# Mutating an antibody Fv against a KTSC domain-containing protein

The target is a bacterial KTSC domain-containing protein.

Target sequence, possibly a single domain: MYMNRIPVSSSNLASVGYDPGTQSLEVEFLHGGIYRYSGVPSSIYDGLMAADSHGTYFDRYVKKAGYSYQKIR

Starting Fv, numbered sequentially along each chain: VH: EVQLVQSGAEVKKPGASVKVSCKASGYTFTFDNIHWVRQAPGQGLEWIGGILTVDGTTKYRRKFQGRVTMTADTSTSTVYMELSSLRSEDTAVYYCTRLRVLQGHLVLAYWGQGTLVTVSS VL: DVQVTQSPSSLSASVGDRVTITCRSSQSISSSSYNNYLSWYLHKPGKAPQLLIYGVSNRASGVPDRFSGSGSGTDFTLTISSLQPEDFATYYCLQFTKKTKTFGQGTKVEIK

All structures and effects described here are computed predictions, and none has been checked by experiment.

## VH V101R / VL Y34F

What happens when a CDR-H3 valine becomes arginine and a CDR-L1 tyrosine becomes phenylalanine?

Prediction: The effect is strongly negative. In the starting design, VH Val101 rests against target Tyr45, Asp46 and Met49, and VL Tyr34 against target Ile6 and Pro7. The mutant cannot be placed reliably on the target, so its contacts are unknown. A long, charged arginine may fit poorly on valine's largely nonpolar patch, but this pair cannot separate the two mutations.

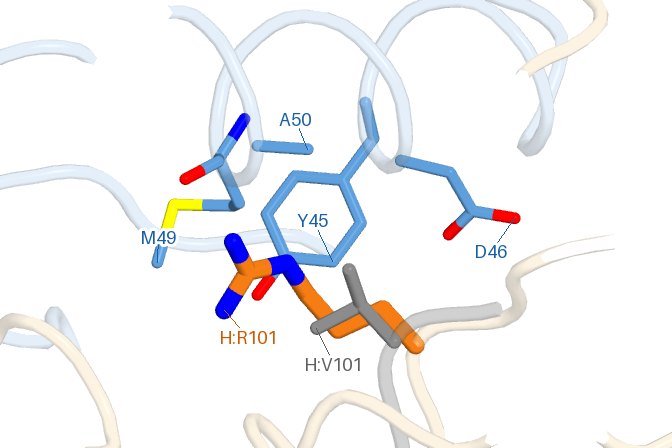
VH V101R laid onto the earlier design's pose, with the old side chain gray, the new one orange, and target Tyr45, Asp46, Met49 and Ala50 blue. Each close-up shows one of several predicted models, with close polar atoms joined by dashes; the text goes by what most predictions agree on, which may be fewer bonds.

## VH D55L

How does leucine compare with aspartate at this CDR-H2 position?

Prediction: D55L has a large negative effect. VH Asp55 forms a salt bridge with target Arg60 and a hydrogen bond to target Tyr61. Leucine still touches Tyr61 but can make neither polar interaction, which probably explains the loss.

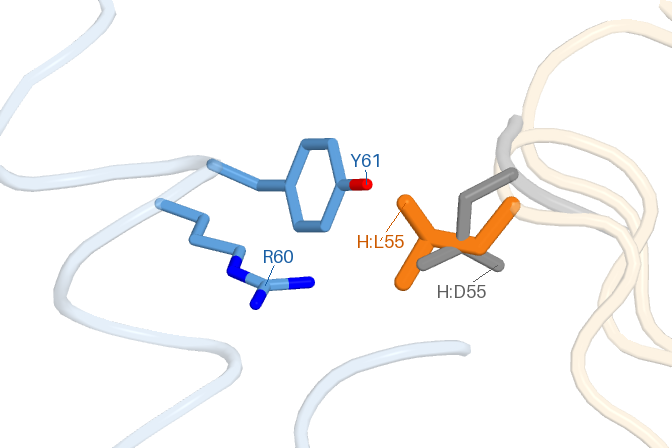
VH D55L beside target Arg60 and Tyr61.

## VH N33I

What follows from replacing a CDR-H1 asparagine with isoleucine?

Prediction: The effect is positive, and this mutant becomes the best design so far. VH Asn33 only grazes target Ala50, whereas isoleucine settles against target Asp46 and Gly47. Glycine leaves the helix surface exposed, and a branched nonpolar side chain may cover it better than an amide does.

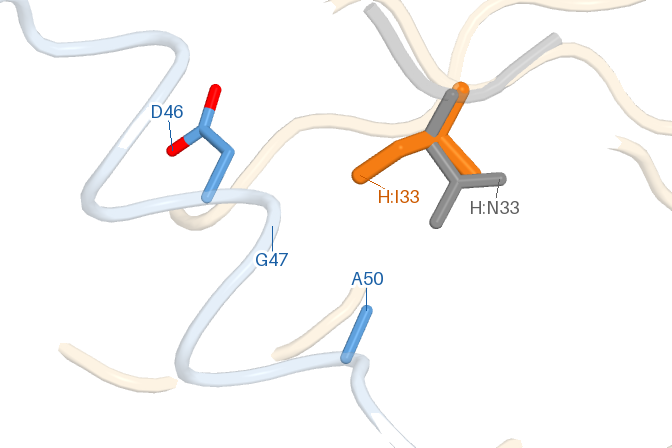
VH N33I with target Asp46, Gly47 and Ala50.

## VH L52M / VL S33N

What if methionine replaces leucine in CDR-H2 while asparagine replaces serine in CDR-L1?

Prediction: Together they have a positive effect, and both are carried forward. VH Leu52 contacts target Tyr57; the longer, flexible methionine also reaches target Gly47, Ala50 and Ala51. VL Asn33 brushes target Val8 and Ser9, where serine had no lasting contact. Elsewhere, VL Lys98 gains a hydrogen bond to the backbone of target Asp52, and VH Leu99 loses its packing against target Ala50. Methionine's wider reach is a plausible cause, though neither mutation is tested alone.

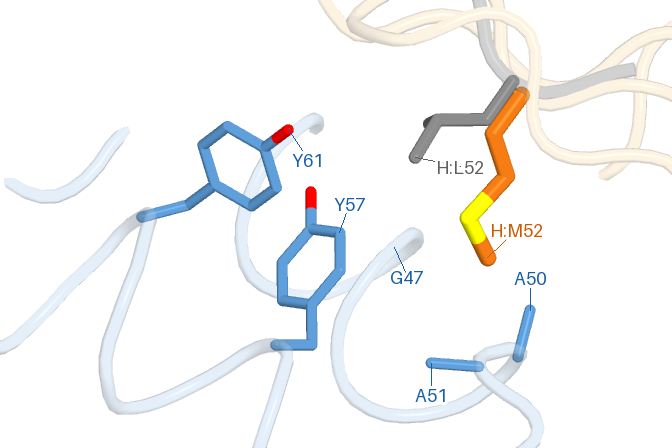
VH L52M among target Gly47, Ala50, Ala51, Tyr57 and Tyr61.

## VH D32L

What does an aspartate-to-leucine mutation do in CDR-H1?

Prediction: Its effect is positive, so D32L joins the best design so far. Neither side chain touches the target consistently, and direct contacts do not explain the gain. Elsewhere, VH Arg98 gains a salt bridge with target Asp46, and VL Lys98 a hydrogen bond to the backbone of target Ala51. VH Ile33 and Met52 lose contact with target Gly47, as does VH Leu106 with target Met49. Removing a negative charge may free Arg98 to pair with the target.

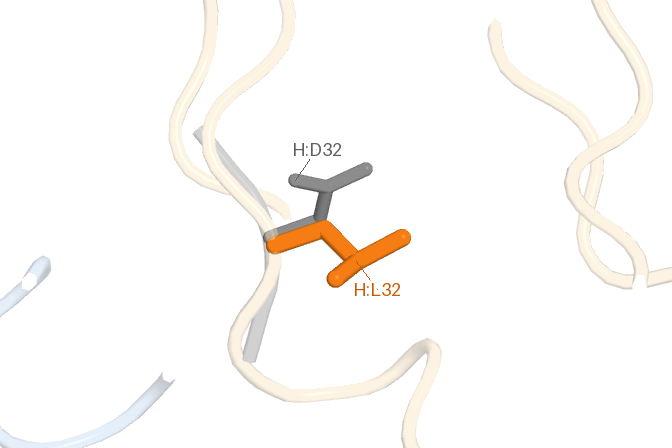
VH D32L, with no target residue near enough to draw.

## VH V101R / VL Y34F on the updated design

How does this pair behave alongside the mutations now carried forward?

Prediction: Again the effect is strongly negative. Beforehand, VH Val101 and VL Tyr34 hold their original contacts, and the Val101 backbone also hydrogen-bonds to target Asp46. The mutant once more has no trustworthy placement, so there are no new contacts to interpret.

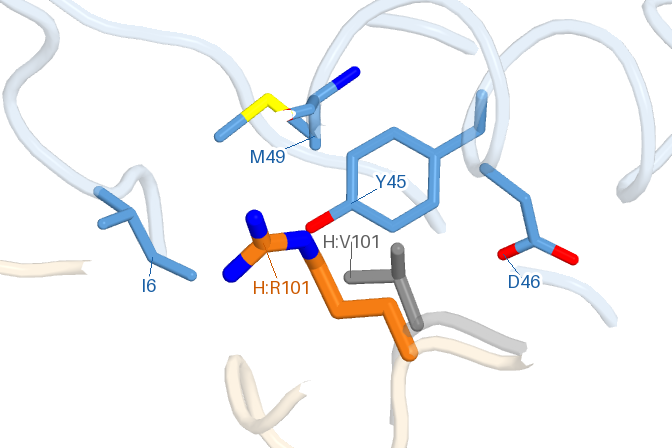
VH V101R with target Ile6, Tyr45, Asp46 and Met49.

## VL S30L

What comes of exchanging this CDR-L1 serine for leucine?

Prediction: The effect is neutral, and serine stays. Neither residue makes lasting contact with the target, so the added nonpolar surface presumably has nothing there to cover.

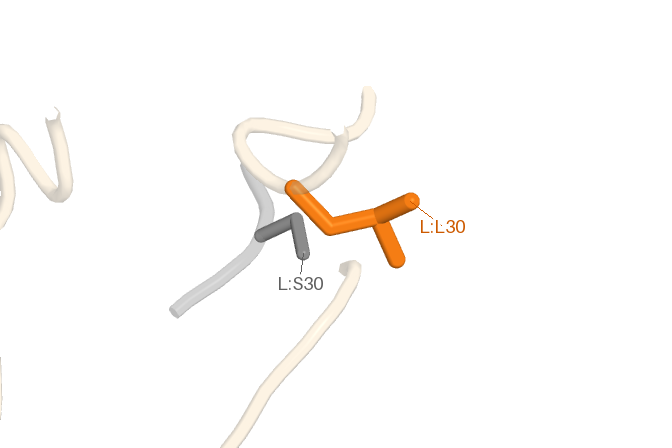
VL S30L, with no target residue close enough to show.

## VH K59Y/R100Y

How does the design respond when tyrosines replace basic residues in CDR-H2 and CDR-H3?

Prediction: This pair has a negative effect. VH Lys59 and Arg100 form salt bridges with target Asp52 and Asp46, respectively. The tyrosines lie against the same aspartates without pairing their charges. VH Val101 also loses its packing against Asp46, and VL Lys98 its bond to the target Ala51 backbone, while VL Tyr34 picks up target Val8. Lost charge pairing is a likely cause, though each mutation's share is unknown.

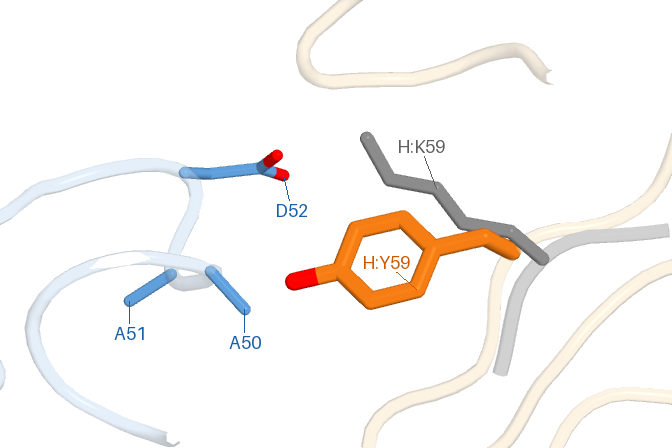
VH K59Y near target Ala50, Ala51 and Asp52.

## VH V54W

What happens when a CDR-H2 valine grows into tryptophan?

Prediction: The effect comes out negative. VH Val54 sits against target Tyr61, and tryptophan extends to target Gly47 and Tyr57 as well. However, VH Met52 loses target Ala50 and Ala51. The large ring may gain its contacts by displacing a useful neighbor.

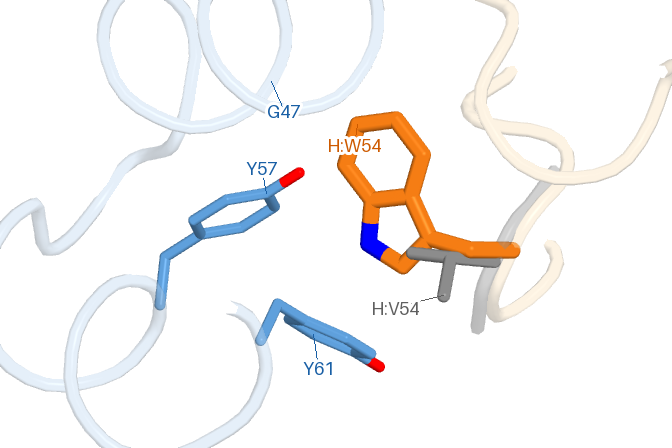
VH V54W with target Gly47, Tyr57 and Tyr61.

## VL Y34F

What does this CDR-L1 mutation do by itself?

Prediction: Alone, Y34F is neutral and is not kept. Phenylalanine meets target Ile6 and Pro7 just as tyrosine does, so the hydroxyl appears dispensable. This points to VH V101R as the damaging mutation in the earlier pair.

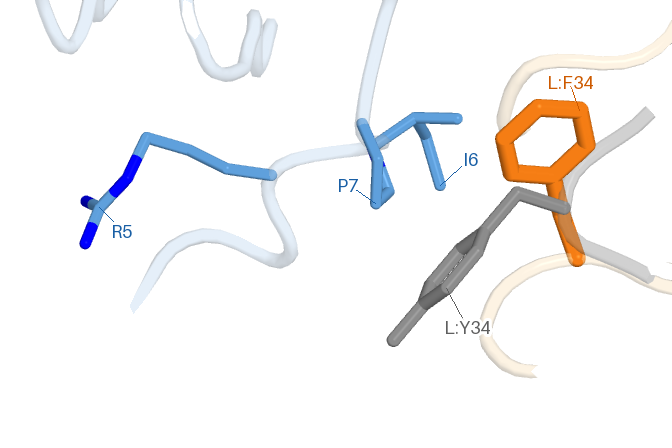
VL Y34F beside target Arg5, Ile6 and Pro7.

## VH F31I

How does isoleucine fare in place of phenylalanine in CDR-H1?

Prediction: A strongly negative effect follows. VH Phe31 spans target Ser43, Ile44 and Tyr61. Isoleucine keeps Ser43 and Ile44 but misses Tyr61, while VH Met52 regains target Gly47. Being nonpolar seems insufficient here; the ring's reach and its aromatic contact with Tyr61 probably matter.

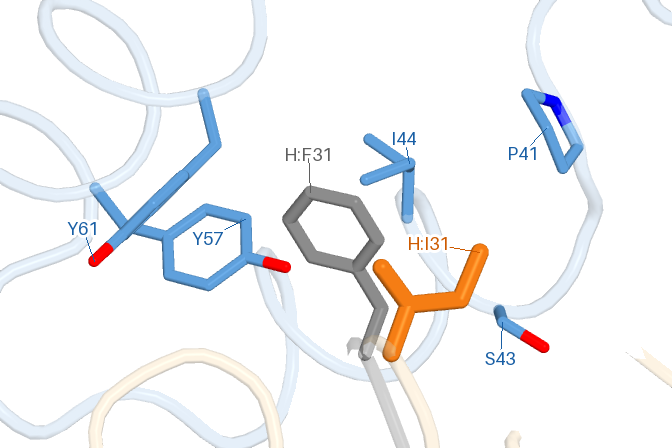
VH F31I with target Pro41, Ser43, Ile44, Tyr57 and Tyr61.

## VH L99K

What if lysine takes the place of this CDR-H3 leucine?

Prediction: The effect is large and negative. VH Leu99 only skims target Asp46 and Ala50, and lysine skims Ala50 alone, a difference too small to explain the result. Lysine may bring a charge into a sheltered spot or disturb the loop's shape.

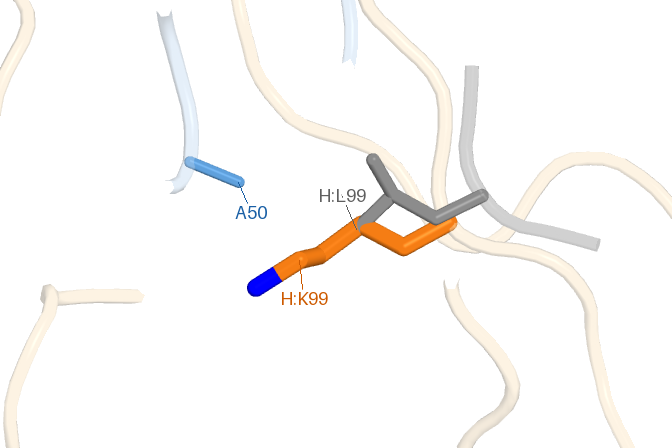
VH L99K near target Ala50.

## VH K59D/R100K

What results from reversing a charge in CDR-H2 while swapping arginine for lysine in CDR-H3?

Prediction: The net effect is neutral, and the best design so far is unchanged. VH Asp59 loses lysine's salt bridge with target Asp52 and finds no stable contact. VH Lys100 preserves the packing and salt bridge with target Asp46 and adds a hydrogen bond to target Ser42. Either the Asp52 bridge matters little or the mutations offset each other. Set beside K59Y/R100Y, this suggests that the charge at VH position 100 matters more.

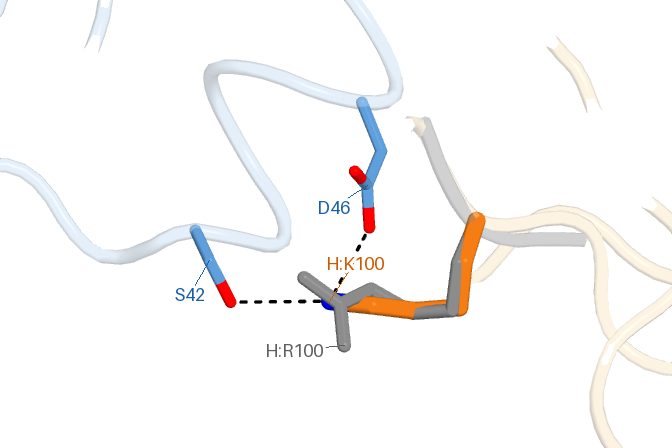
VH R100K with target Ser42 and Asp46.

## VH F31L/R100K

And if R100K is paired instead with leucine in CDR-H1?

Prediction: Here the effect is negative. VH Leu31 retains target Ser43 and Ile44 but loses Tyr61, while VH Lys100 maintains arginine's interactions with target Asp46. VH Met52 gains target Gly47, and VL Lys98 loses its bond to the target Ala51 backbone. The resemblance to F31I makes the missing ring the likelier cause, although F31L is not isolated.

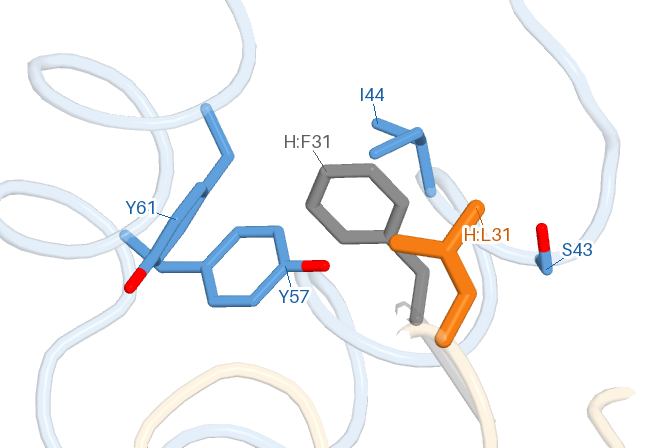
VH F31L with target Ser43, Ile44, Tyr57 and Tyr61.

## VL Y34G

What happens when this CDR-L1 tyrosine becomes glycine?

Prediction: The mutation has a neutral effect and is not adopted. Glycine gives up the contacts with target Ile6 and Pro7, but neighboring VL Asn33 now lies against Ile6. That may compensate, or this patch may simply contribute little.

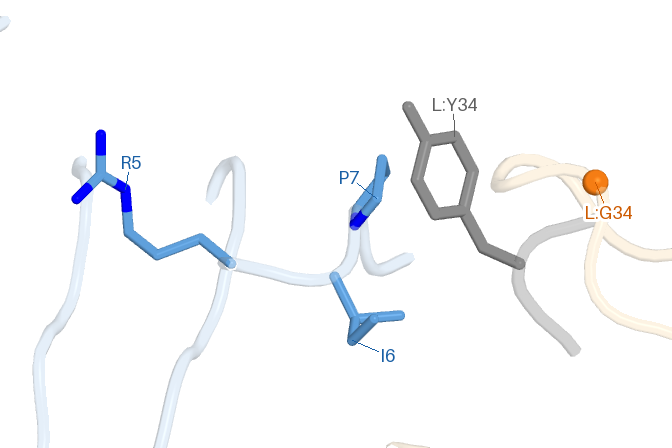
VL Y34G with target Arg5, Ile6 and Pro7.

## The design with VH D32L/N33I/L52M and VL S33N

The overall best design carries these four mutations. Their combined predicted effect relative to the start is strongly positive, and the interface is modelled with confidence.

Final sequence: VH: EVQLVQSGAEVKKPGASVKVSCKASGYTFTFLIIHWVRQAPGQGLEWIGGIMTVDGTTKYRRKFQGRVTMTADTSTSTVYMELSSLRSEDTAVYYCTRLRVLQGHLVLAYWGQGTLVTVSS VL: DVQVTQSPSSLSASVGDRVTITCRSSQSISSSNYNNYLSWYLHKPGKAPQLLIYGVSNRASGVPDRFSGSGSGTDFTLTISSLQPEDFATYYCLQFTKKTKTFGQGTKVEIK

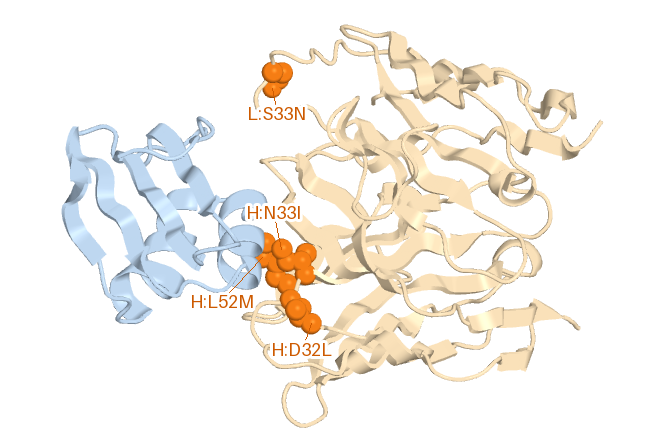
The final complex, with the target pale blue, the binder pale orange and the side chains that differ from the start as orange spheres.

## What does this target want from a binder?

The predictions favor nonpolar side chains fitted to the target's helical face: an aromatic ring at VH 31 reaching target Tyr61, isoleucine at VH 33, and compact valines at VH 54 and 101. Methionine at VH 52, over target Ala50 and Ala51, is favored at least together with VL Asn33. Leucine is preferred to aspartate at VH 32, apparently indirectly.

They also favor positive charge facing target Asp46, supplied by VH Arg98 and by arginine, or probably lysine, at VH 100. VL Lys98 adds hydrogen bonds to target His54 and the Ala51 backbone. Aspartate is strongly preferred to leucine at VH 55 in the starting design, although its polar contacts do not appear in the final interface. VL 30 and 34 tolerate the replacements tried.

The predictions argue against bulk at VH 54, lysine at VH 99, arginine at VH 101, an aliphatic residue at VH 31, and removing the charges at VH 59 and 100 together.